A methionine on a helix of the target lies at the middle of this binding site, with hydrophobic residues beside it and charged ones around the edge. The target is an aldo/keto reductase from Actinomycetes, and the binder is a helical minibinder of 63 residues. All structures here are models, and whether a change helps or hurts binding comes from calculation, with no measurement to confirm it.

Target sequence: MHRPDLGVVLGLYRAEHRRDLLEGALNLGIRALDTSFNYLDFASHRTLAQVAGDLLPQFTISTKIGFFPRDKQAHHSLEPDRLREAAEQTAEDLERAPDVLLLHNPESSLAHPPTDKAREVLAEAFGALAQAAEDGLCGQWGLSTWKPLPLLSAVGPDTAKPDVLMTRAGLLVDAATLRAGEELAAALRIEPEGRWGMSPFGGDGQHRIWNVFDATMFLDRDQEASNLQAALRVAFEVPAVARVAVGTGNVHHLKELADAVTLRLDQARLSNYRAVINERRS

Starting binder sequence: MTRYEKLVKLAKEQAEIYGIKDPEKIVKQLVRILGTDDAEKLPEDDFQFIKKSFKKALDKHNN

Predicted complex (target, then binder):
């Protein structure tokens, strides 16, 4: 691998796990995949091994555990034995340990407001992932969250230190969520390289907001870029993250996103944006 | 029409199409992101940028 890490992670949520997409990503210098135990109706890991097993050594692979099969729907759990079983099944199905194992949306199983029991439950789930890493079931471990504020209230001195925190990033994330994510990263002492973003387009590049909001306002002048290219570029800075996970099934779209990482930002406008969204009432 | 009034007019048309609840607030926020409290103080190229952005959204819907 001669190409530098672009910081773009190919997210496989609701994506066909096609070999040509993965080959296209590698050709573009995108060497990171993000998936989950529950993706493709719990078949994501086996599918990757089957269609692209020979390519997987060229990727850094992150995946997530916390959602489990229950009848026709996924069910969320933080029970350490279930998390341990999923970590073991993940390594078996991928035919390798993932490089990063993430606790998936732990807020889904925590009481609100947090209690001493909620804190204990979270600490035990973190302990399960930390133990999985010590046992070689993954390289690093961490968590992903859509709602960092409940987690900020639930972490404490008994909480093992994760390596990675993945939070929502970009122009569709409200100010309270951004602040809580930054505070959670600080409380867990996550190093800058372990701070990751996800969902820079709200889960869909066709989201209605992109017909109304022109993210190219945040670029330095004299650059040609699409709205989604600008939105991705901003997502690395709102909040500041080392990686951003983005989903697409289209190799040409992926090229546009890979090209976006070199766009230059207008830092004054980003600062103004953060100030504007932090207003609670007019 | 002032620059502010022109932008609000475009924002209201966009709001009707895309379900935006407070188009005047959006205009005020955009002007502040560009560095001023007063749309009449915007540099010409910044004003034309916002105006063009609203028109692109309207043209995309109406085509």
């Amino acid at each position: 691998m001669h190409r530098p890490d672009l910081g773009v992670v190919l997210g496989l949520y609701r994506a066909e796990h096609r070999r040509d997409l993965l080959e296209g990503a590698l050709n573009l210098g995108i060497r990171a995949l993000d998936t989950s135990f529950n993706y493709l109706d719990f078949a994501s890991h086996r599918t990757l091994a089957q269609v692209a097993g020979d390519l997987l050594p060229q990727f850094t692979i992150s995946t997530k555990i916390g959602f489990f099969p229950r009848d026709k729907q996924a069910h969320h759990s933080l029970e350490p034995d279930r998390l341990r079983e999923a970590a073991e099944q993940t390594a078996e199905d991928l035919e390798r340990a993932p490089d990063v194992l993430l606790l998936h949306n732990p807020e889904s199983s925590l009481a609100h407001p947090p209690t001493d029991k909620a804190r204990e439950v979270l600490a035990e789930a973190f302990g399960a992932l930390a133990q999985a890493a010590e046992d070689g079931l993954c390289g690093q471990w961490g968590l992903s969250t859509w709602k960092p504020l409940p987690l900020l209230s639930a972490v404490g001195p008994d909480t093992a230190k994760p390596d990675v925190l993945m939070t929502r990033a970009g122009l569709l994330v409200d100010a309270a969520t951004l602040r809580a994510g930054e505070e959670l990263a600080a409380a867990l002492r996550i190093e800058p390289e372990g701070r990751w973003g996800m969902s820079p387009f709200g889960g869909d590049g066709q989201h209605r907001i992109w017909n109304v909001f022109d993210a190219t306002m945040f670029l330095d002048r004299d650059q040609e870029a699409s709205n989604l290219q600008a939105a991705l570029r901003v997502a690395f800075e709102v909040p500041a993250v080392a990686r951003v996970a983005v989903g697409t099934g289209n190799v040409h779209h992926l090229k546009e996103l890979a090209d976006a990482v070199t766009l230059r930002l207008d830092q004054a406008r980003l600062s103004n944006y953060r100030a504007v969204i932090n207003e609670r009432r007019s | 029409m002032t620059r502010y009034e022109k932008l609000v007019k475009l924002a209201k048309e966009q709001a009707e199409i895309y379900g935006i609840k407070d188009p005047e607030k959006i205009v005020k926020q955009l002007v502040r992101i560009l560095g001023t409290d007063d749309a009449e103080k915007l540099p010409e190229d910044d004003f034309q940028f916002i105006k063009k952005s609203f028109k692109k959204a309207l043209d995309k819907h109406n085509n």

In the starting model, the binder's Leu30, Ile33 and Leu34 from helix 2 and Phe49 from helix 3 gather around that methionine, the target's Met217. On one side, the binder's Gln14, Tyr18 and Ile20 cover the target's Val212. On the other, the binder's Gln29 and Arg32 lie against the target's Val276. Salt bridges run from the binder's Arg32 to the target's Glu279, and from the binder's Asp45 and Asp46 to a pair of target arginines, Arg221 and Arg269.

Each variant is compared with the parent sequence, meaning the best design up to that point. All replacements are in the binder.

Y18N leaves predicted binding about the same. In helix 1, Tyr18 rests against the target's Asn211 and Val212 and makes a backbone hydrogen bond with Arg208, whereas the smaller asparagine reaches only Val212. The binder's Ile20 also leaves Val212, while its Phe54 comes into contact with it. That exchange may help offset the loss of the ring. The parent sequence keeps its tyrosine.

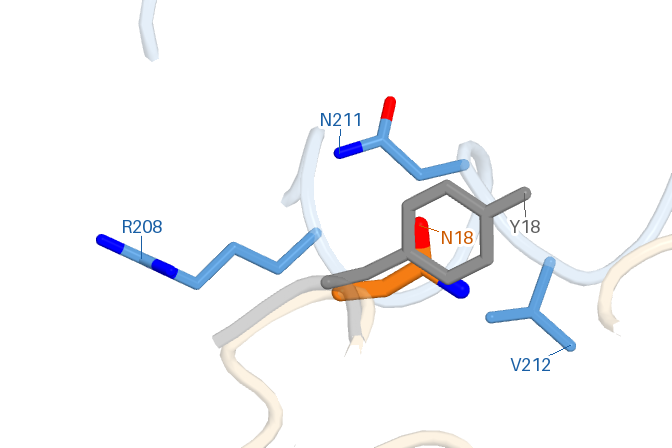
Y18N beside the target's Arg208, Asn211 and Val212, with the old side chain in gray, the new one in orange and target residues in blue. Here and below, any dashes link polar atoms that lie close in one sampled model; some don't hold up in repeat predictions, and the text doesn't count them.

K56R makes no appreciable difference to the modelled interaction. Lys56, in helix 3, has no lasting contact with the target, while arginine reaches the target's Asp214 and forms a salt bridge. An exposed ion pair competes with water and restricts a flexible side chain, which may be why the new contact brings no net gain. The replacement is not kept.

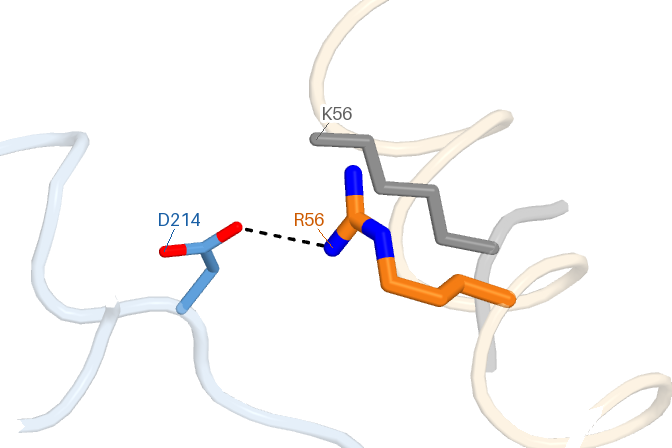
K56R and the target's Asp214.

R32I+D45A is predicted to bind much more weakly. In the parent sequence, Arg32 lies along the target's Val276 and pairs with Glu279, while Asp45 pairs with the target's Arg221. Neither isoleucine nor alanine can form a salt bridge, and the variant cannot be placed reliably on the target. Losing charge pairs on separate helices is a plausible cause, though the share of each is unknown. Both replacements are dropped.

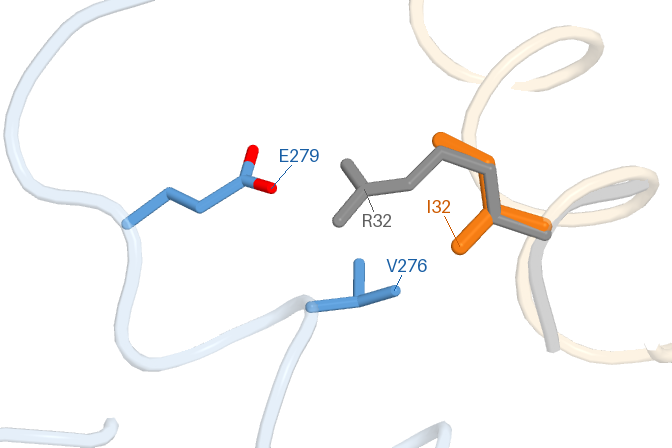
R32I near the target's Val276 and Glu279, with the variant superimposed on the parent's pose.

With I26Y, predicted binding is stronger. Ile26, in helix 2, makes no consistent contact with the target, but the longer tyrosine reaches Val212. The binder's Leu30 also gains a contact with the target's Phe213, while Ile20 gives up its contact with Val212. A broad ring probably covers this hydrophobic patch better than a short, branched side chain can. This variant becomes the parent sequence.

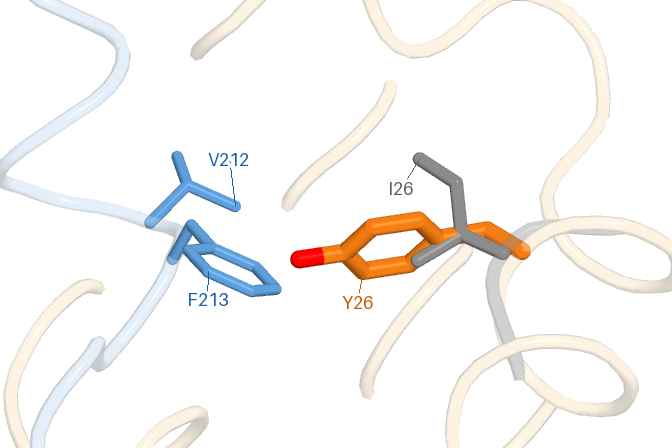
I26Y with the target's Val212 and Phe213.

Y18W+K25W+A57G is disfavored by the calculation. Trp18 retains the tyrosine's contacts with the target's Asn211 and Val212 and adds Arg208, while position 25 stays clear of the target as either lysine or tryptophan. Ala57 grazes Asn211 and Val212, and glycine grazes only Asn211. The hydrogen bond from the binder's Ser53 to the target's Asp214 also disappears. Glycine tends to destabilize helices and may loosen helix 3, but its effect cannot be separated from those of the tryptophans. None is retained.

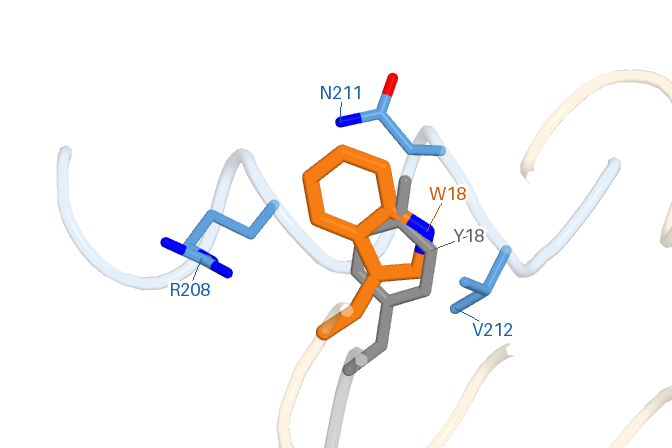
Y18W next to the target's Arg208, Asn211 and Val212.

The modelled interaction gets stronger with L34F+F49W. Phe34 touches the same target residues as the leucine, Met217 and Arg269, with a larger and flatter surface. Trp49 keeps the phenylalanine's contacts with the target's Asp214 and Met217 and extends to Thr216. The gain comes even though the binder's Leu30 loses Phe213 and its Ser53 loses the hydrogen bond to Asp214. Aromatic rings sit well against methionine, so fuller enclosure of Met217 is a reasonable explanation. The pair is carried forward.

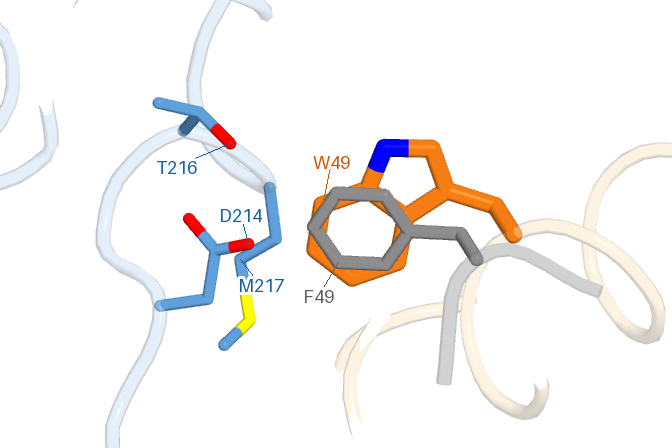
F49W with the target's Asp214, Thr216 and Met217.

For Y26L+R32Y+W49K, predicted binding is far weaker. Tyr26 touches the target's Phe213 in the parent model, and leucine makes no stable contact. Tyr32 stays against Val276 and gains contact with Asn272, including a backbone hydrogen bond, but gives up the salt bridge to Glu279. Lys49 loses the tryptophan's contacts around Met217 and puts a positive charge near the target's Arg269. Lost hydrophobic cover, a lost ion pair and charge repulsion could all contribute, and the variant is discarded.

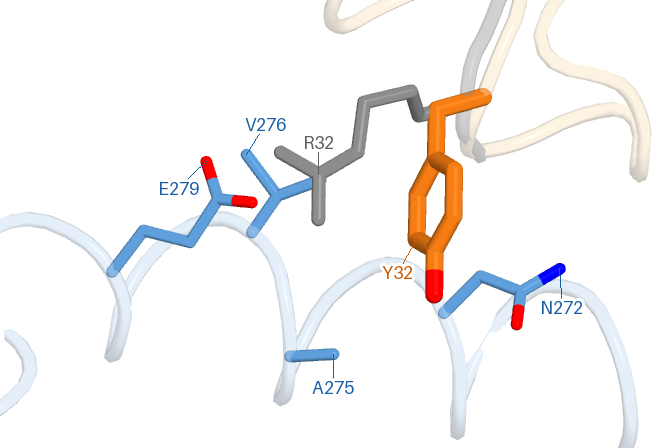
R32Y among the target's Asn272, Ala275, Val276 and Glu279.

Q14L+Q29V+K56R is predicted to bind more tightly. Gln14 only brushes the target's Val212, and Leu14 has no regular contact at all. Val29 takes over the glutamine's contact with Val276, setting a nonpolar side chain against a nonpolar partner. Arg56 again forms a salt bridge with Asp214. Since K56R alone changed little in an earlier parent, the benefit may come from the other replacements or from the combination. All three enter the parent sequence.

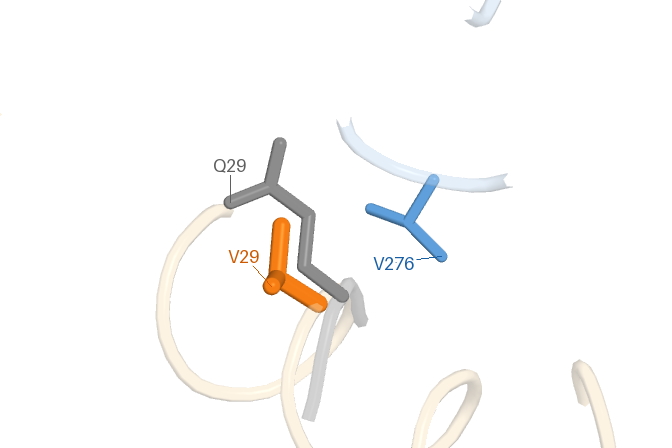
Q29V and the target's Val276.

A57I is neither favored nor disfavored by the calculation. Alanine just skims the target's Asn211 and Val212, and isoleucine makes a fuller contact with Val212. The binder's Tyr18 and Tyr26 already lie near that valine, so there may be little left to gain by covering it further. Ala57 stays.

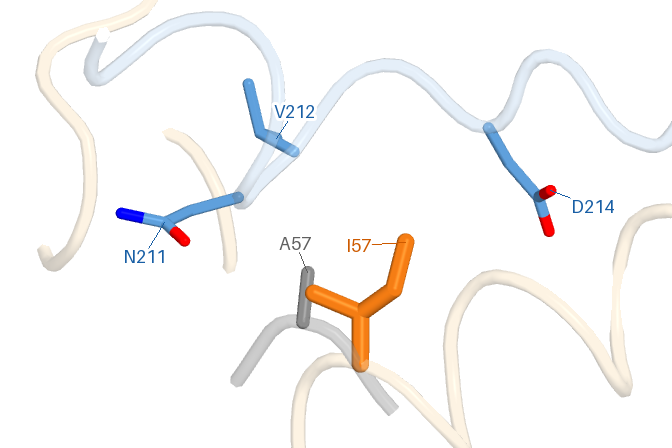
A57I near the target's Asn211, Val212 and Asp214.

I33Q makes the modelled interaction much weaker. Ile33, in helix 2, nestles among the target's Met217, Phe218, Arg269 and Tyr273 and makes a backbone hydrogen bond with Asn272. With glutamine there, the calculation finds no dependable arrangement of the complex. A polar amide probably pays heavily for leaving water to enter this largely hydrophobic pocket. Because this is a single replacement, it points directly to the importance of Ile33, which is retained.

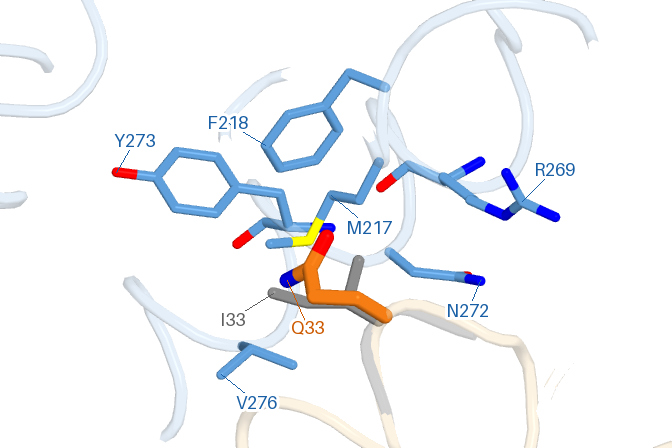
I33Q with the target's Met217, Phe218, Arg269, Asn272, Tyr273 and Val276, the variant being superimposed on the parent's pose.

W49F, a return to the starting residue, is predicted to bind about as well as the parent sequence. Phenylalanine keeps the contacts with the target's Asp214 and Met217 and loses Thr216, while the binder's Ser53 settles against Asp214. Either ring seems sufficient here. This hints that Phe34 supplied much of the gain from L34F+F49W, although the surrounding sequence has changed since then. Trp49 remains in place.

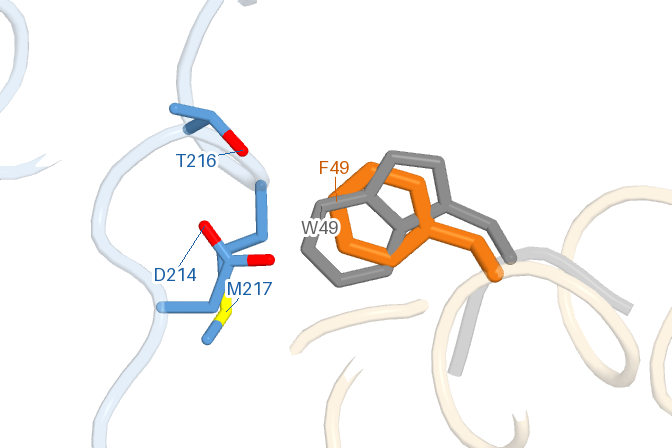
W49F beside the target's Asp214, Thr216 and Met217.

With Y18F, predicted binding is essentially unchanged. Phenylalanine lies against the target's Asn211 and Val212 as tyrosine does, and shows a backbone hydrogen bond with Arg208. The tyrosine hydroxyl thus appears dispensable, and the earlier asparagine result suggests that even the ring is optional. The parent sequence continues with Tyr18.

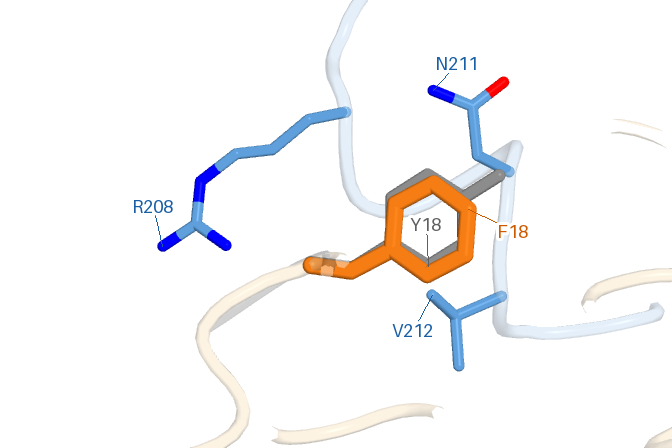
Y18F with the target's Arg208, Asn211 and Val212.

The calculation disfavors R32Y+K60E. Tyr32 spreads over the target's Asn272, Ala275 and Val276 but cannot reproduce the arginine's salt bridge with Glu279. In helix 3, Lys60 has only a glancing contact with the target's Asn211, and glutamate has none that persists. The broader contact at position 32 may be a poor trade for the ion pair, though the charge reversal at position 60 could also matter. Neither replacement is adopted.

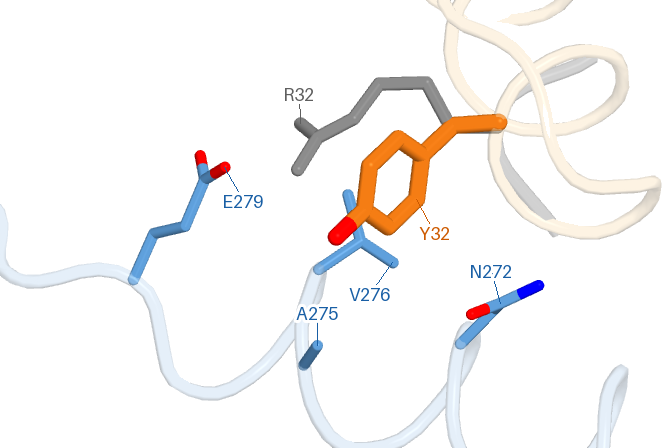
R32Y beside the target's Asn272, Ala275, Val276 and Glu279.

D46E has little effect on predicted binding. Asp46, in helix 3, pairs with both Arg221 and Arg269 of the target, while the longer glutamate pairs only with Arg269. The charge is preserved and the binder's Asp45 is still available to Arg221, which may explain the tolerance. The aspartate is kept.

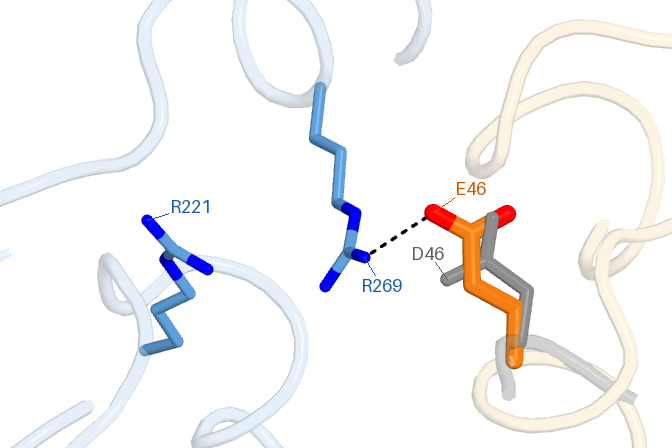
D46E with the target's Arg221 and Arg269.

Predicted binding is weaker for A57P+K60A. Proline touches the target's Asn211 and Val212 as lightly as alanine does, and Ala60 loses the lysine's faint contact with Asn211. These small contact changes hardly explain the result. Proline lacks the backbone NH needed for helical hydrogen bonding and may distort helix 3, although a role for Lys60 cannot be excluded. The parent sequence is unchanged.

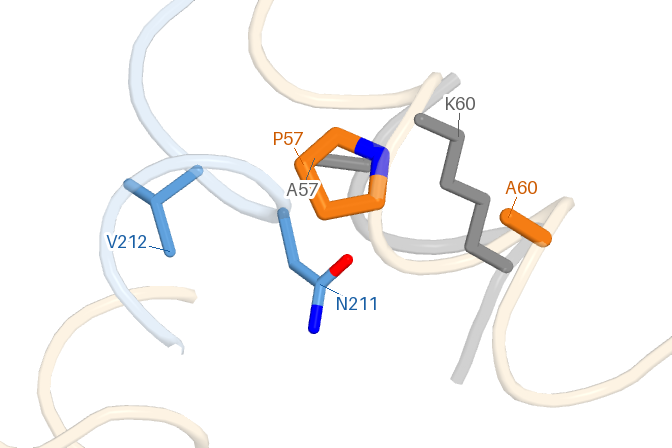
A57P+K60A near the target's Asn211 and Val212.

Y26F+R32G+D45E is predicted to bind more weakly. Phe26 preserves the tyrosine's contacts with the target's Val212 and Phe213. Gly32 loses the salt bridge to Glu279 and only grazes Asn272 and Val276, while Glu45 is left with a marginal contact in place of the salt bridge to Arg221. New contacts from the binder's Leu30 to Phe213 and from its Ala57 to Val212 do not make up the difference. The lost ion pairs and a glycine within helix 2 are the likelier causes, and the variant is set aside.

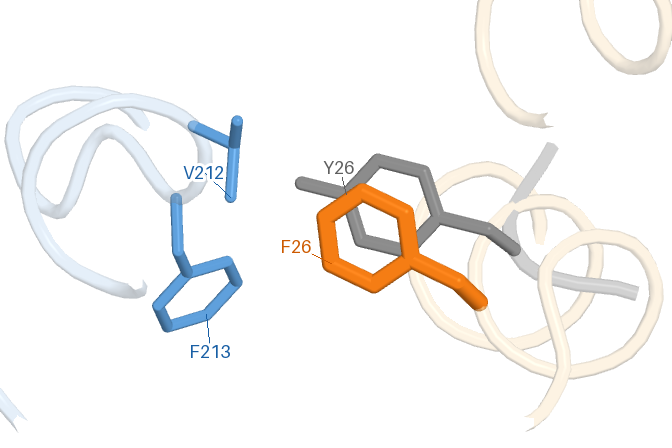
Y26F with the target's Val212 and Phe213.

The best design overall is therefore Q14L+I26Y+Q29V+L34F+F49W+K56R. It is predicted to bind far more tightly than the starting binder, and its interface is modelled with confidence.

Final binder sequence: MTRYEKLVKLAKELAEIYGIKDPEKYVKVLVRIFGTDDAEKLPEDDFQWIKKSFKRALDKHNN

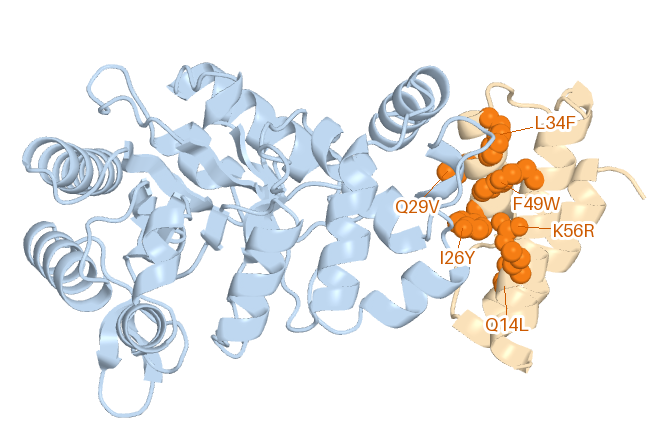
The final complex, with the target in pale blue, the binder in pale orange and the side chains that differ from the start as orange spheres.

For this target, the predictions favor a hydrophobic center around Met217. The binder's Ile33 has the clearest individual support, filling the pocket by the target's Phe218 and Tyr273. Leu30, Phe34 and an aromatic residue at position 49, either tryptophan or phenylalanine, complete the enclosure. On the flanks, the favored design has an aromatic ring at position 26 over the target's Val212 and Phe213, and a valine at position 29 against Val276. Binder positions 18 and 57 are more forgiving, and extra bulk at 57 brings no predicted gain.

At the edge, the predictions favor complementary charges: the binder's Arg32 facing Glu279, and acidic residues at 45 and 46 facing Arg221 and Arg269, with aspartate the safer choice at 45. Every variant lacking Arg32 is disfavored, though each carries other replacements too. Arg56 pairs with the target's Asp214 but shows no benefit alone. The main thing to avoid is a polar side chain such as glutamine at position 33. On the less certain evidence of combined replacements, the predictions also argue against a positive charge at 49, the loss of Lys60, and glycine or proline within the contacting helices.